The target is a bacterial TIGR02453 family protein.

Target sequence: MISPNIIKFLTTLKKNNNRDWFNKNKKWYQSSREEFEVYVHCLISEIQKFDADIRFLAAKDCIFRIYRDVRFSKDKSPYKTNFGAFIVKDGRKSGNAGYYLHIEPGSSFLGGGIYMPPAETLRVVRKEIFENIEEFK

Starting binder: SNPLVYGFAVAVAALERADGERAENVVARERDGKVTAVATNARGREVTATLDLETNRVTLRLPDGRTRSFRRQ

The predicted pose of the binder on its target:
């Protein structure tokens, strides 16, 4: 089960997506991110049971930042309303295929073997990759 | 175990058992107290696994349209 605290944080962030609220609630973000990191750590351990290529990964190195790149977006909200992790052999910058974990209220998913995913899932994964391209390199 | 990973793995295993070809694409989604996992293979065959998080019941929709249900261990 995804932690209720993570879901509540993201729900509340969506309603209050601005710097002042986020800075006031920074400790809540940090605790939610720490819970997400534990969740990702456990997820990696479970995936390893059926995918031997998934090993030697620290959860913190798989996790995307909460900050949005809004330079080319009409939506100028500074923060993502999801937590995301990309779990891949040799790390996010390897260029290998992997597993994308997306935690968002009402829209959480785990995708793998991204060859022909549903169009909406592909859109979400592509958005995360493009907004975090420096983290992939 | 993690419900998303469980649903993911169940859909993969069920598709392989039903059609013999390994899944190429798998997505497991959590919404409204359920995990729904869809696995597809190179032949275009599909399994949908739905896990009810309250009851722990799993319902499979197999490539031939038949359904199976069981309780998550």
């Amino acid at each position: 089960m995804i932690s209720p605290n993570i879901i509540k944080f993201l729900t509340t962030l969506k309603k209050n997506n601005n710097r002042d609220w986020f800075n006031k609630n920074k400790k809540w973000y940090q605790s939610s991110r720490e819970e997400f990191e534990v969740y990702v750590h456990c997820l990696i351990s479970e995936i390893q049971k059926f995918d031997a290529d998934i090993r030697f990964l620290a959860a913190k190195d798989c996790i995307f930042r909460i900050y949005r790149d809004v330079r080319f977006s009409k939506d100028k909200s500074p923060y993502k309303t999801n937590f995301g992790a990309f779990i891949v052999k040799d790390g996010r910058k390897s260029g290998n295929a992997g597993y994308y974990l997306h935690i968002e209220p009402g829209s959480s998913f785990l995708g793998g073997g991204i060859y022909m995913p549903p169009a909406e899932t592909l859109r979400v994964v592509r958005k995360e990759i493009f907004e975090n391209i420096e983290e992939f390199k | 175990s993690n419900p998303l990973v469980y649903g993911f793995a169940v859909a993969v295993a069920a598709l392989e058992r039903a059609d013999g070809e390994r899944a190429e694409n798998v997505v497991a989604r959590e919404r409204d107290g359920k995990v729904t996992a869809v696995a597809t293979n190179a032949r275009g065959r599909e399994v949908t696994a739905t896990l009810d998080l309250e009851t722990n019941r799993v319902t499979l929709r197999l490539p031939d349209g038949r359904t199976r249900s069981f309780r998550r261990q």

Every structure and outcome here comes from computer prediction, not from an assay.

What do A28W and R29F mean for binding? In the binder's first strand, A28 pairs backbones with target L110, while R29 rests on target F109 and hydrogen-bonds to T121. Predicted binding is greatly reduced, with no reliable pose. Tryptophan may crowd the paired strands and phenylalanine cannot make arginine's hydrogen bond, but their effects can't be separated.

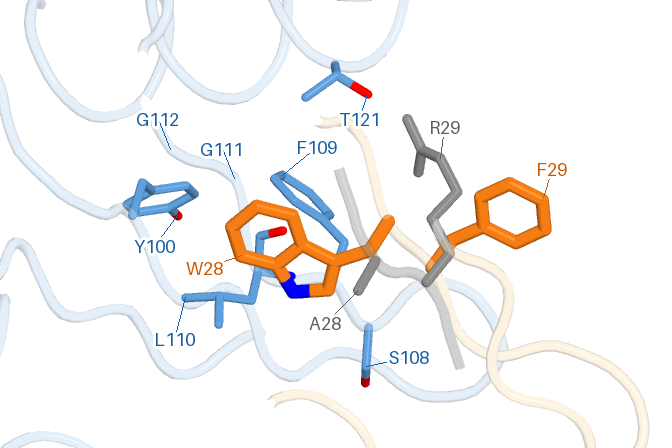
A28W and R29F near target F109, L110 and T121, with old side chains gray, new ones orange and target residues blue. Throughout, dashed lines are the polar contacts of just the one model drawn; a bond that most other predictions lack is treated as absent in the text.

Are K34E and A37V likely to reinforce the interaction? Both sit in the binder's second strand, without steady target contact. No, it is likely left much as is. The new residues also stay off the target, though binder L4 loses contact with target F109. The parent sequence stays.

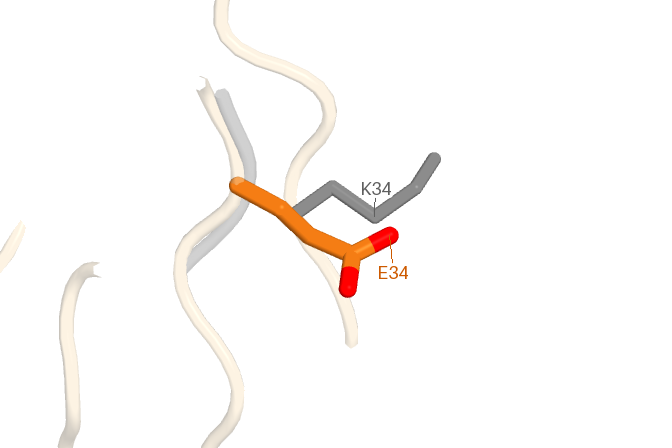
K34E, with no target residue close enough to draw.

What's the effect of L4V, E24Q and R31Y? L4, in the binder's first helix, leans on target F109. In the first strand, E24 grazes target G112, G113 and Y115, and R31 hydrogen-bonds to the backbone of G106. Strongly negative, by prediction. The model can't place this candidate confidently. Valine's shorter reach or the loss of arginine could contribute.

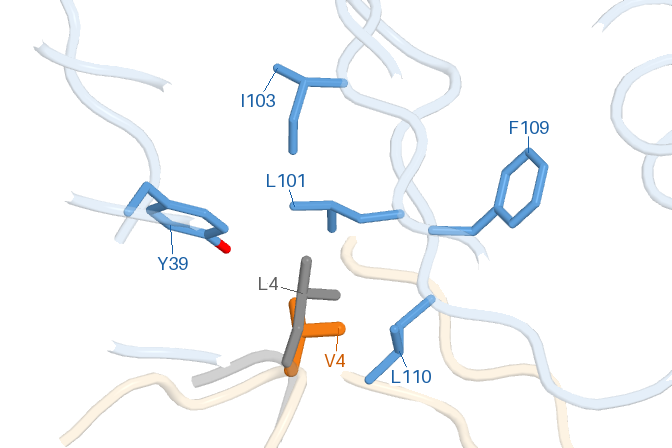
L4V near target Y39, L101, F109 and L110.

How do N2T, A28L and R31Q affect binding strength? N2, in the binder's opening loop, hydrogen-bonds to target Y39 and E46 and touches L43. A28 pairs with target L110, and R31 bonds to G106. Predicted strength drops sharply, and the pose is uncertain. With changes spread along the interface, no single swap can be blamed.

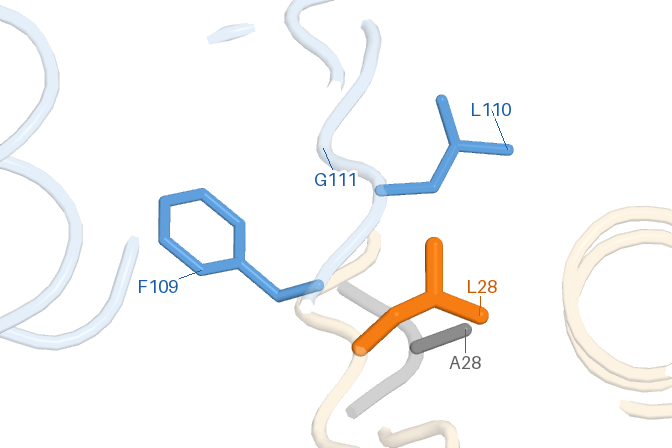
A28L beside target F109, L110 and G111.

Is binding better after E24K, V27M and R29Q? Along the binder's first strand, E24 skims the target around G113, V27 and R29 lie against target F109, and R29 bonds to T121. No, it's predicted to be worse, with no dependable pose. Changing both residues that cover F109 may loosen that patch, though the charge reversal could also matter.

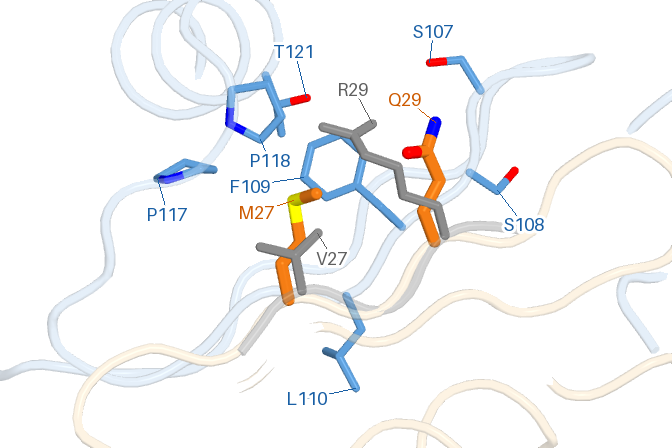
V27M and R29Q around target F109 and T121.

Any binding benefit from R29M alone? The arginine lies across target F109 and hydrogen-bonds to T121. None: it's a predicted liability, and no clear pose emerges. Methionine keeps a long, greasy chain but lacks the charged, hydrogen-bonding tip, suggesting that the tip matters. The starting binder remains the parent sequence.

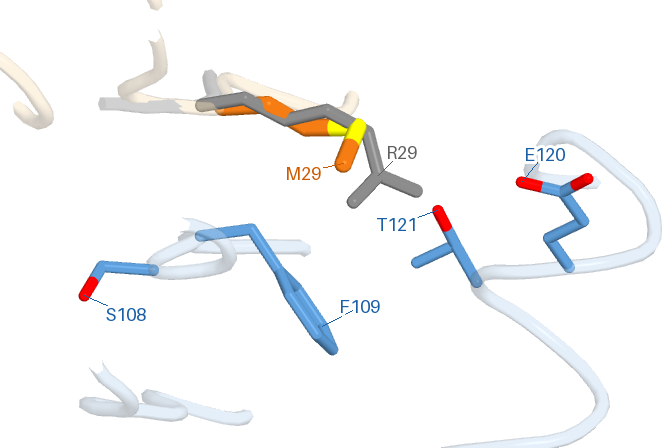
R29M near target F109, E120 and T121.

What follows from A9Y and E24L? A9, in the binder's first helix, has no steady target contact, and E24 only brushes target G112, G113 and Y115. Predicted binding is enhanced, making this the parent sequence. Y9 meets target F50 and hydrogen-bonds to Y99, while binder F8 loses F50. L24 lightly touches target G112, G113 and I114. Either the added ring or the removal of a charge beside a largely nonpolar loop could explain the gain.

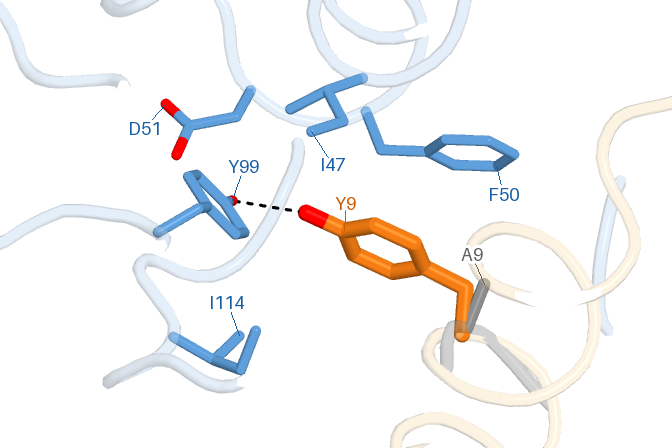
A9Y near target I47, F50 and Y99.

Is A28L by itself likely to reinforce the interaction? The alanine's backbone bonds to that of target L110. No, it is likely badly undermined, with no trustworthy pose. Leucine can make the same backbone bond, so its bulk is the probable trouble. That may also have hurt the earlier candidate carrying this swap.

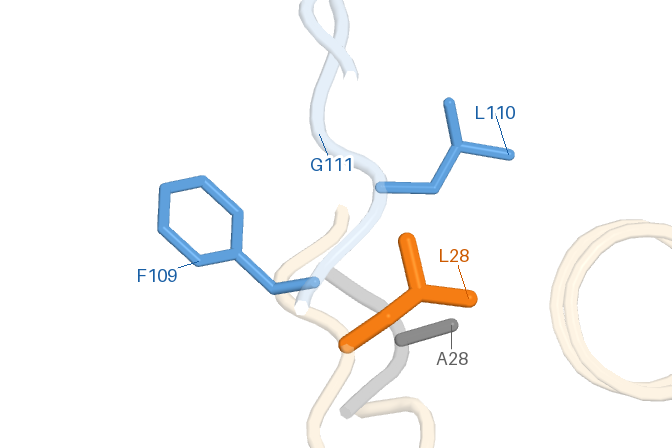
A28L next to target F109, L110 and G111.

What's the effect of A28K? It replaces the same alanine opposite target L110. The prediction is strongly negative, and the binder has no settled placement. Tryptophan, leucine and lysine differ in chemistry but all outsize alanine, pointing to a shortage of room.

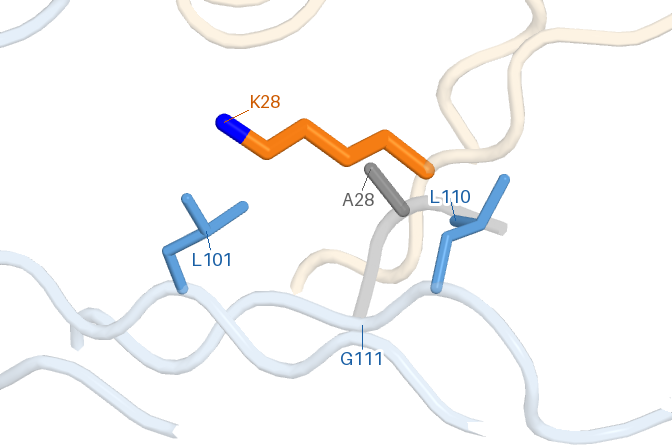
A28K near target L101, L110 and G111.

How do A13H and R29P affect binding strength? A13, in the binder's first helix, grazes target L122 and R126, and R29 rests on target F109. Predicted strength decreases. H13 finds no steady contact, and P29 only skims target S108 and F109. Binder V5 loses target I47, and Y9 loses its bond to Y99. Proline lacks arginine's reach and tip and tends to distort strands, making it the likelier cause.

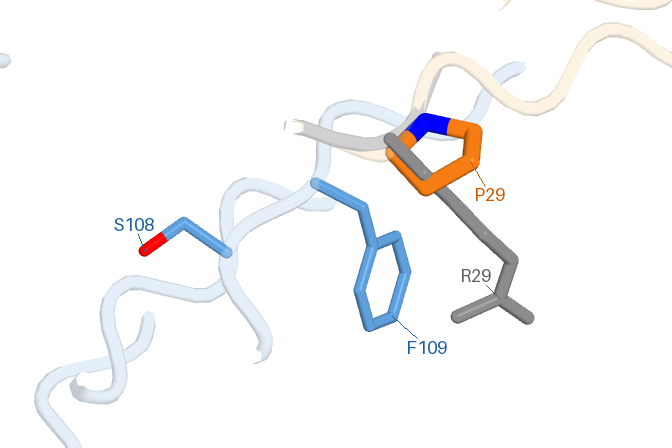
R29P beside target S108 and F109.

Is binding better after A14G and V26W? A14, in the binder's helix, has only a glancing contact with target F130, while V26 pairs backbones with target G112. No, the model rates it worse and offers no firm pose. Glycine can destabilize a helix, and tryptophan may not fit where the strands meet.

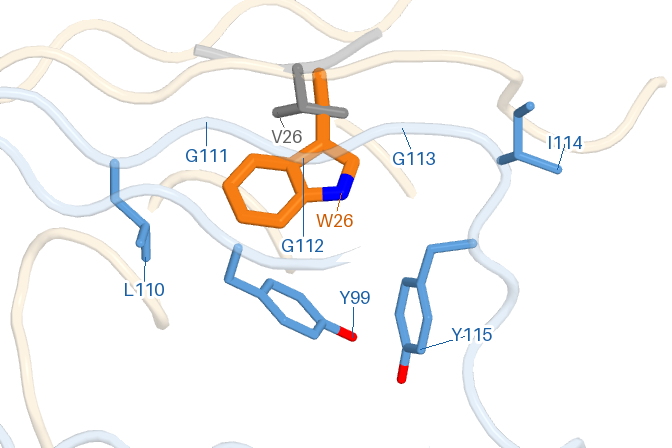
V26W near target Y99, G112 and I114.

Any benefit from V10L, R17K and E30V? In the binder's helix, V10 sits against target I129 and R17 brushes R126. On the strand, E30 pairs backbones with target S108. Yes, a predicted benefit, and all three swaps carry forward. The pose shifts: L10 and K17 make no steady contact, and binder V5 loses target I47. V30 keeps the backbone bond and joins binder L53 against target M1. Valine suits both a strand and a methionine neighbor, a plausible but unisolated source of the gain.

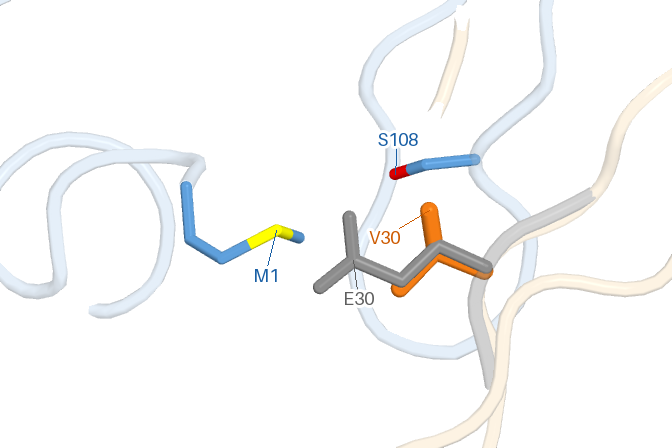
E30V beside target M1 and S108.

What do V5R and L53I mean for binding? V5, in the binder's helix, nestles against target L43, E46 and F50, and loop residue L53 touches target M1. Predicted binding is much reduced, without a credible pose. A long, charged arginine probably fits poorly in this mostly hydrophobic spot, even with E46 nearby, though L53I may share the blame.

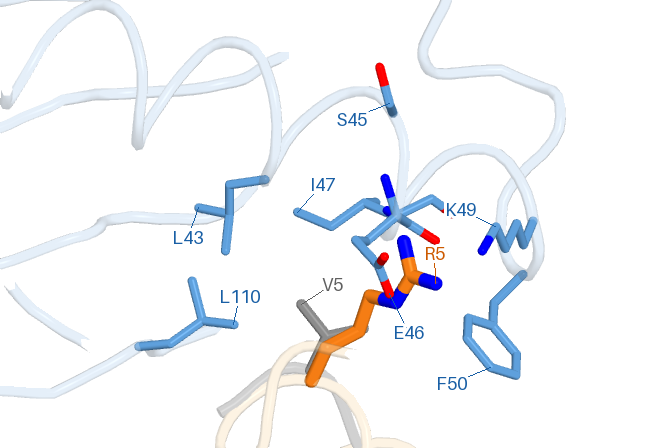
V5R among target L43, E46, I47 and F50.

Are S1N and L24N likely to reinforce the interaction? The backbone of binder S1 bonds to target E46, and L24 lightly touches target G112 through Y115. No, it is likely undermined. N1 merely grazes E46, and N24 skims only G112 and G113. Binder N25 gains target P117, but R31 loses its bond to G106. The lost hydrogen bonds, or a polar residue in place of leucine, could be responsible.

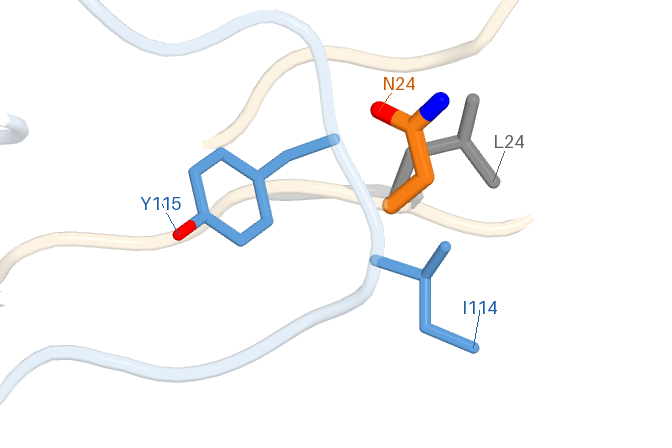
L24N near target I114 and Y115.

What's the effect of V12M and R31Q? V12, in the binder's helix, has no steady target contact, and R31 bonds to the backbone of target G106. Positive, by prediction, so this becomes the parent sequence. The pose shifts, M12 reaches target M116 and P117, and Q31 only brushes G106. Methionine's longer nonpolar reach may outweigh the lost bond, although neither swap is tested alone.

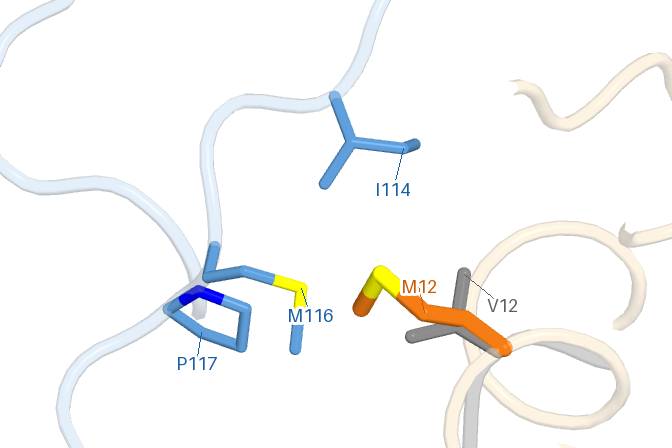
V12M near target I114, M116 and P117.

How do R22I and R68E affect binding strength? R22, in a binder loop, lies against target M116, and R68, in the fifth strand, against target I133. Predicted strength falls steeply. Neither replacement keeps a steady contact, and binder N2 no longer nestles against target E46. Arginine's length may be needed to reach these nonpolar residues, and the drop in positive charge could matter too.

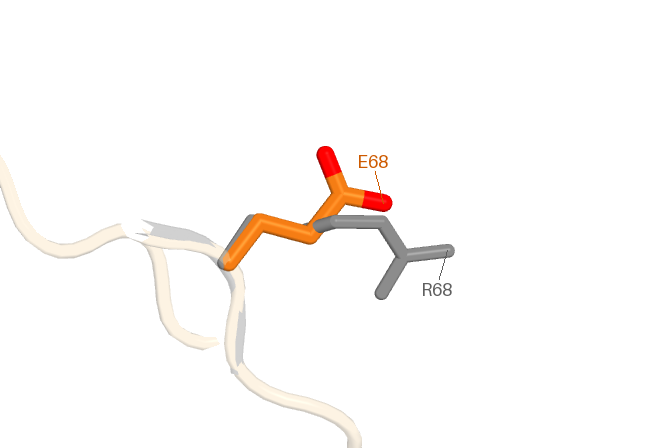
R68E, with no target residue within drawing range.

Is binding better after Y9A? The binder's tyrosine touches target F50, Y99 and P117 and hydrogen-bonds to Y99. Better, yes, in the prediction, and the swap is kept. A9 still touches F50, binder M12 now reaches it too, and binder N2 trades its close fit against target E46 for one against Y39. The small side chain may let the helix settle. This hints that E24L drove the earlier joint gain, though the surrounding sequence has changed since.

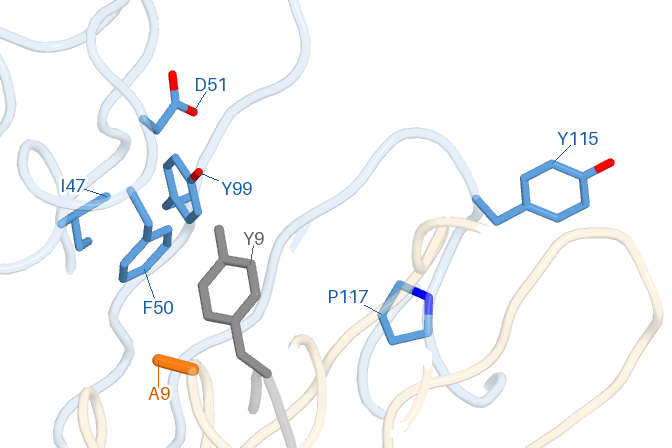
Y9A near target F50, Y99 and P117.

That candidate is the best overall, with a confident modelled interface and far better predicted binding than the start. It carries V10L, V12M, R17K, E24L, E30V and R31Q.

Final binder: SNPLVYGFALAMAALEKADGERALNVVARVQDGKVTAVATNARGREVTATLDLETNRVTLRLPDGRTRSFRRQ

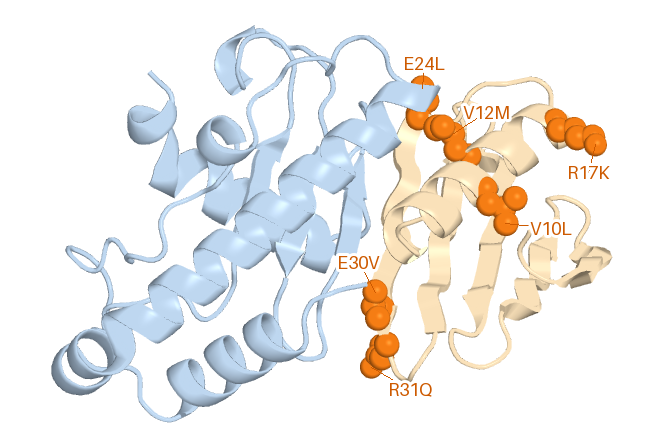
The final complex, with the target pale blue, the binder pale orange and side chains that differ from the start as orange spheres.

The predictions favor a binder that lays a strand along the target's own, with binder L24, V26, A28 and V30 pairing backbones with target I114, G112, L110 and S108. Position 28 needs to be small, and nonpolar residues at 24 and 30 feature in improved candidates. Binder V27 and R29 cover target F109, and arginine, which also bonds to T121, beats every alternative tried at 29. Binder N25 adds a bond to the backbone of target M116.

Alongside, the predictions favor a nonpolar helix face: binder V5, F8, A9 and M12 gather around target F50, with V5 also reaching L43 and I47, and F8 reaching Y99 and L110. Alanine is preferred to tyrosine at 9 in the final setting, and binder N2 supplies hydrogen bonds to target Y39 and E46.

The clearest things to avoid are bulk at 28 and losing arginine at 29. Charge at 5, tryptophan at 26 and replacing the arginines at 22 and 68 also look unfavorable, though that evidence comes only from combined swaps.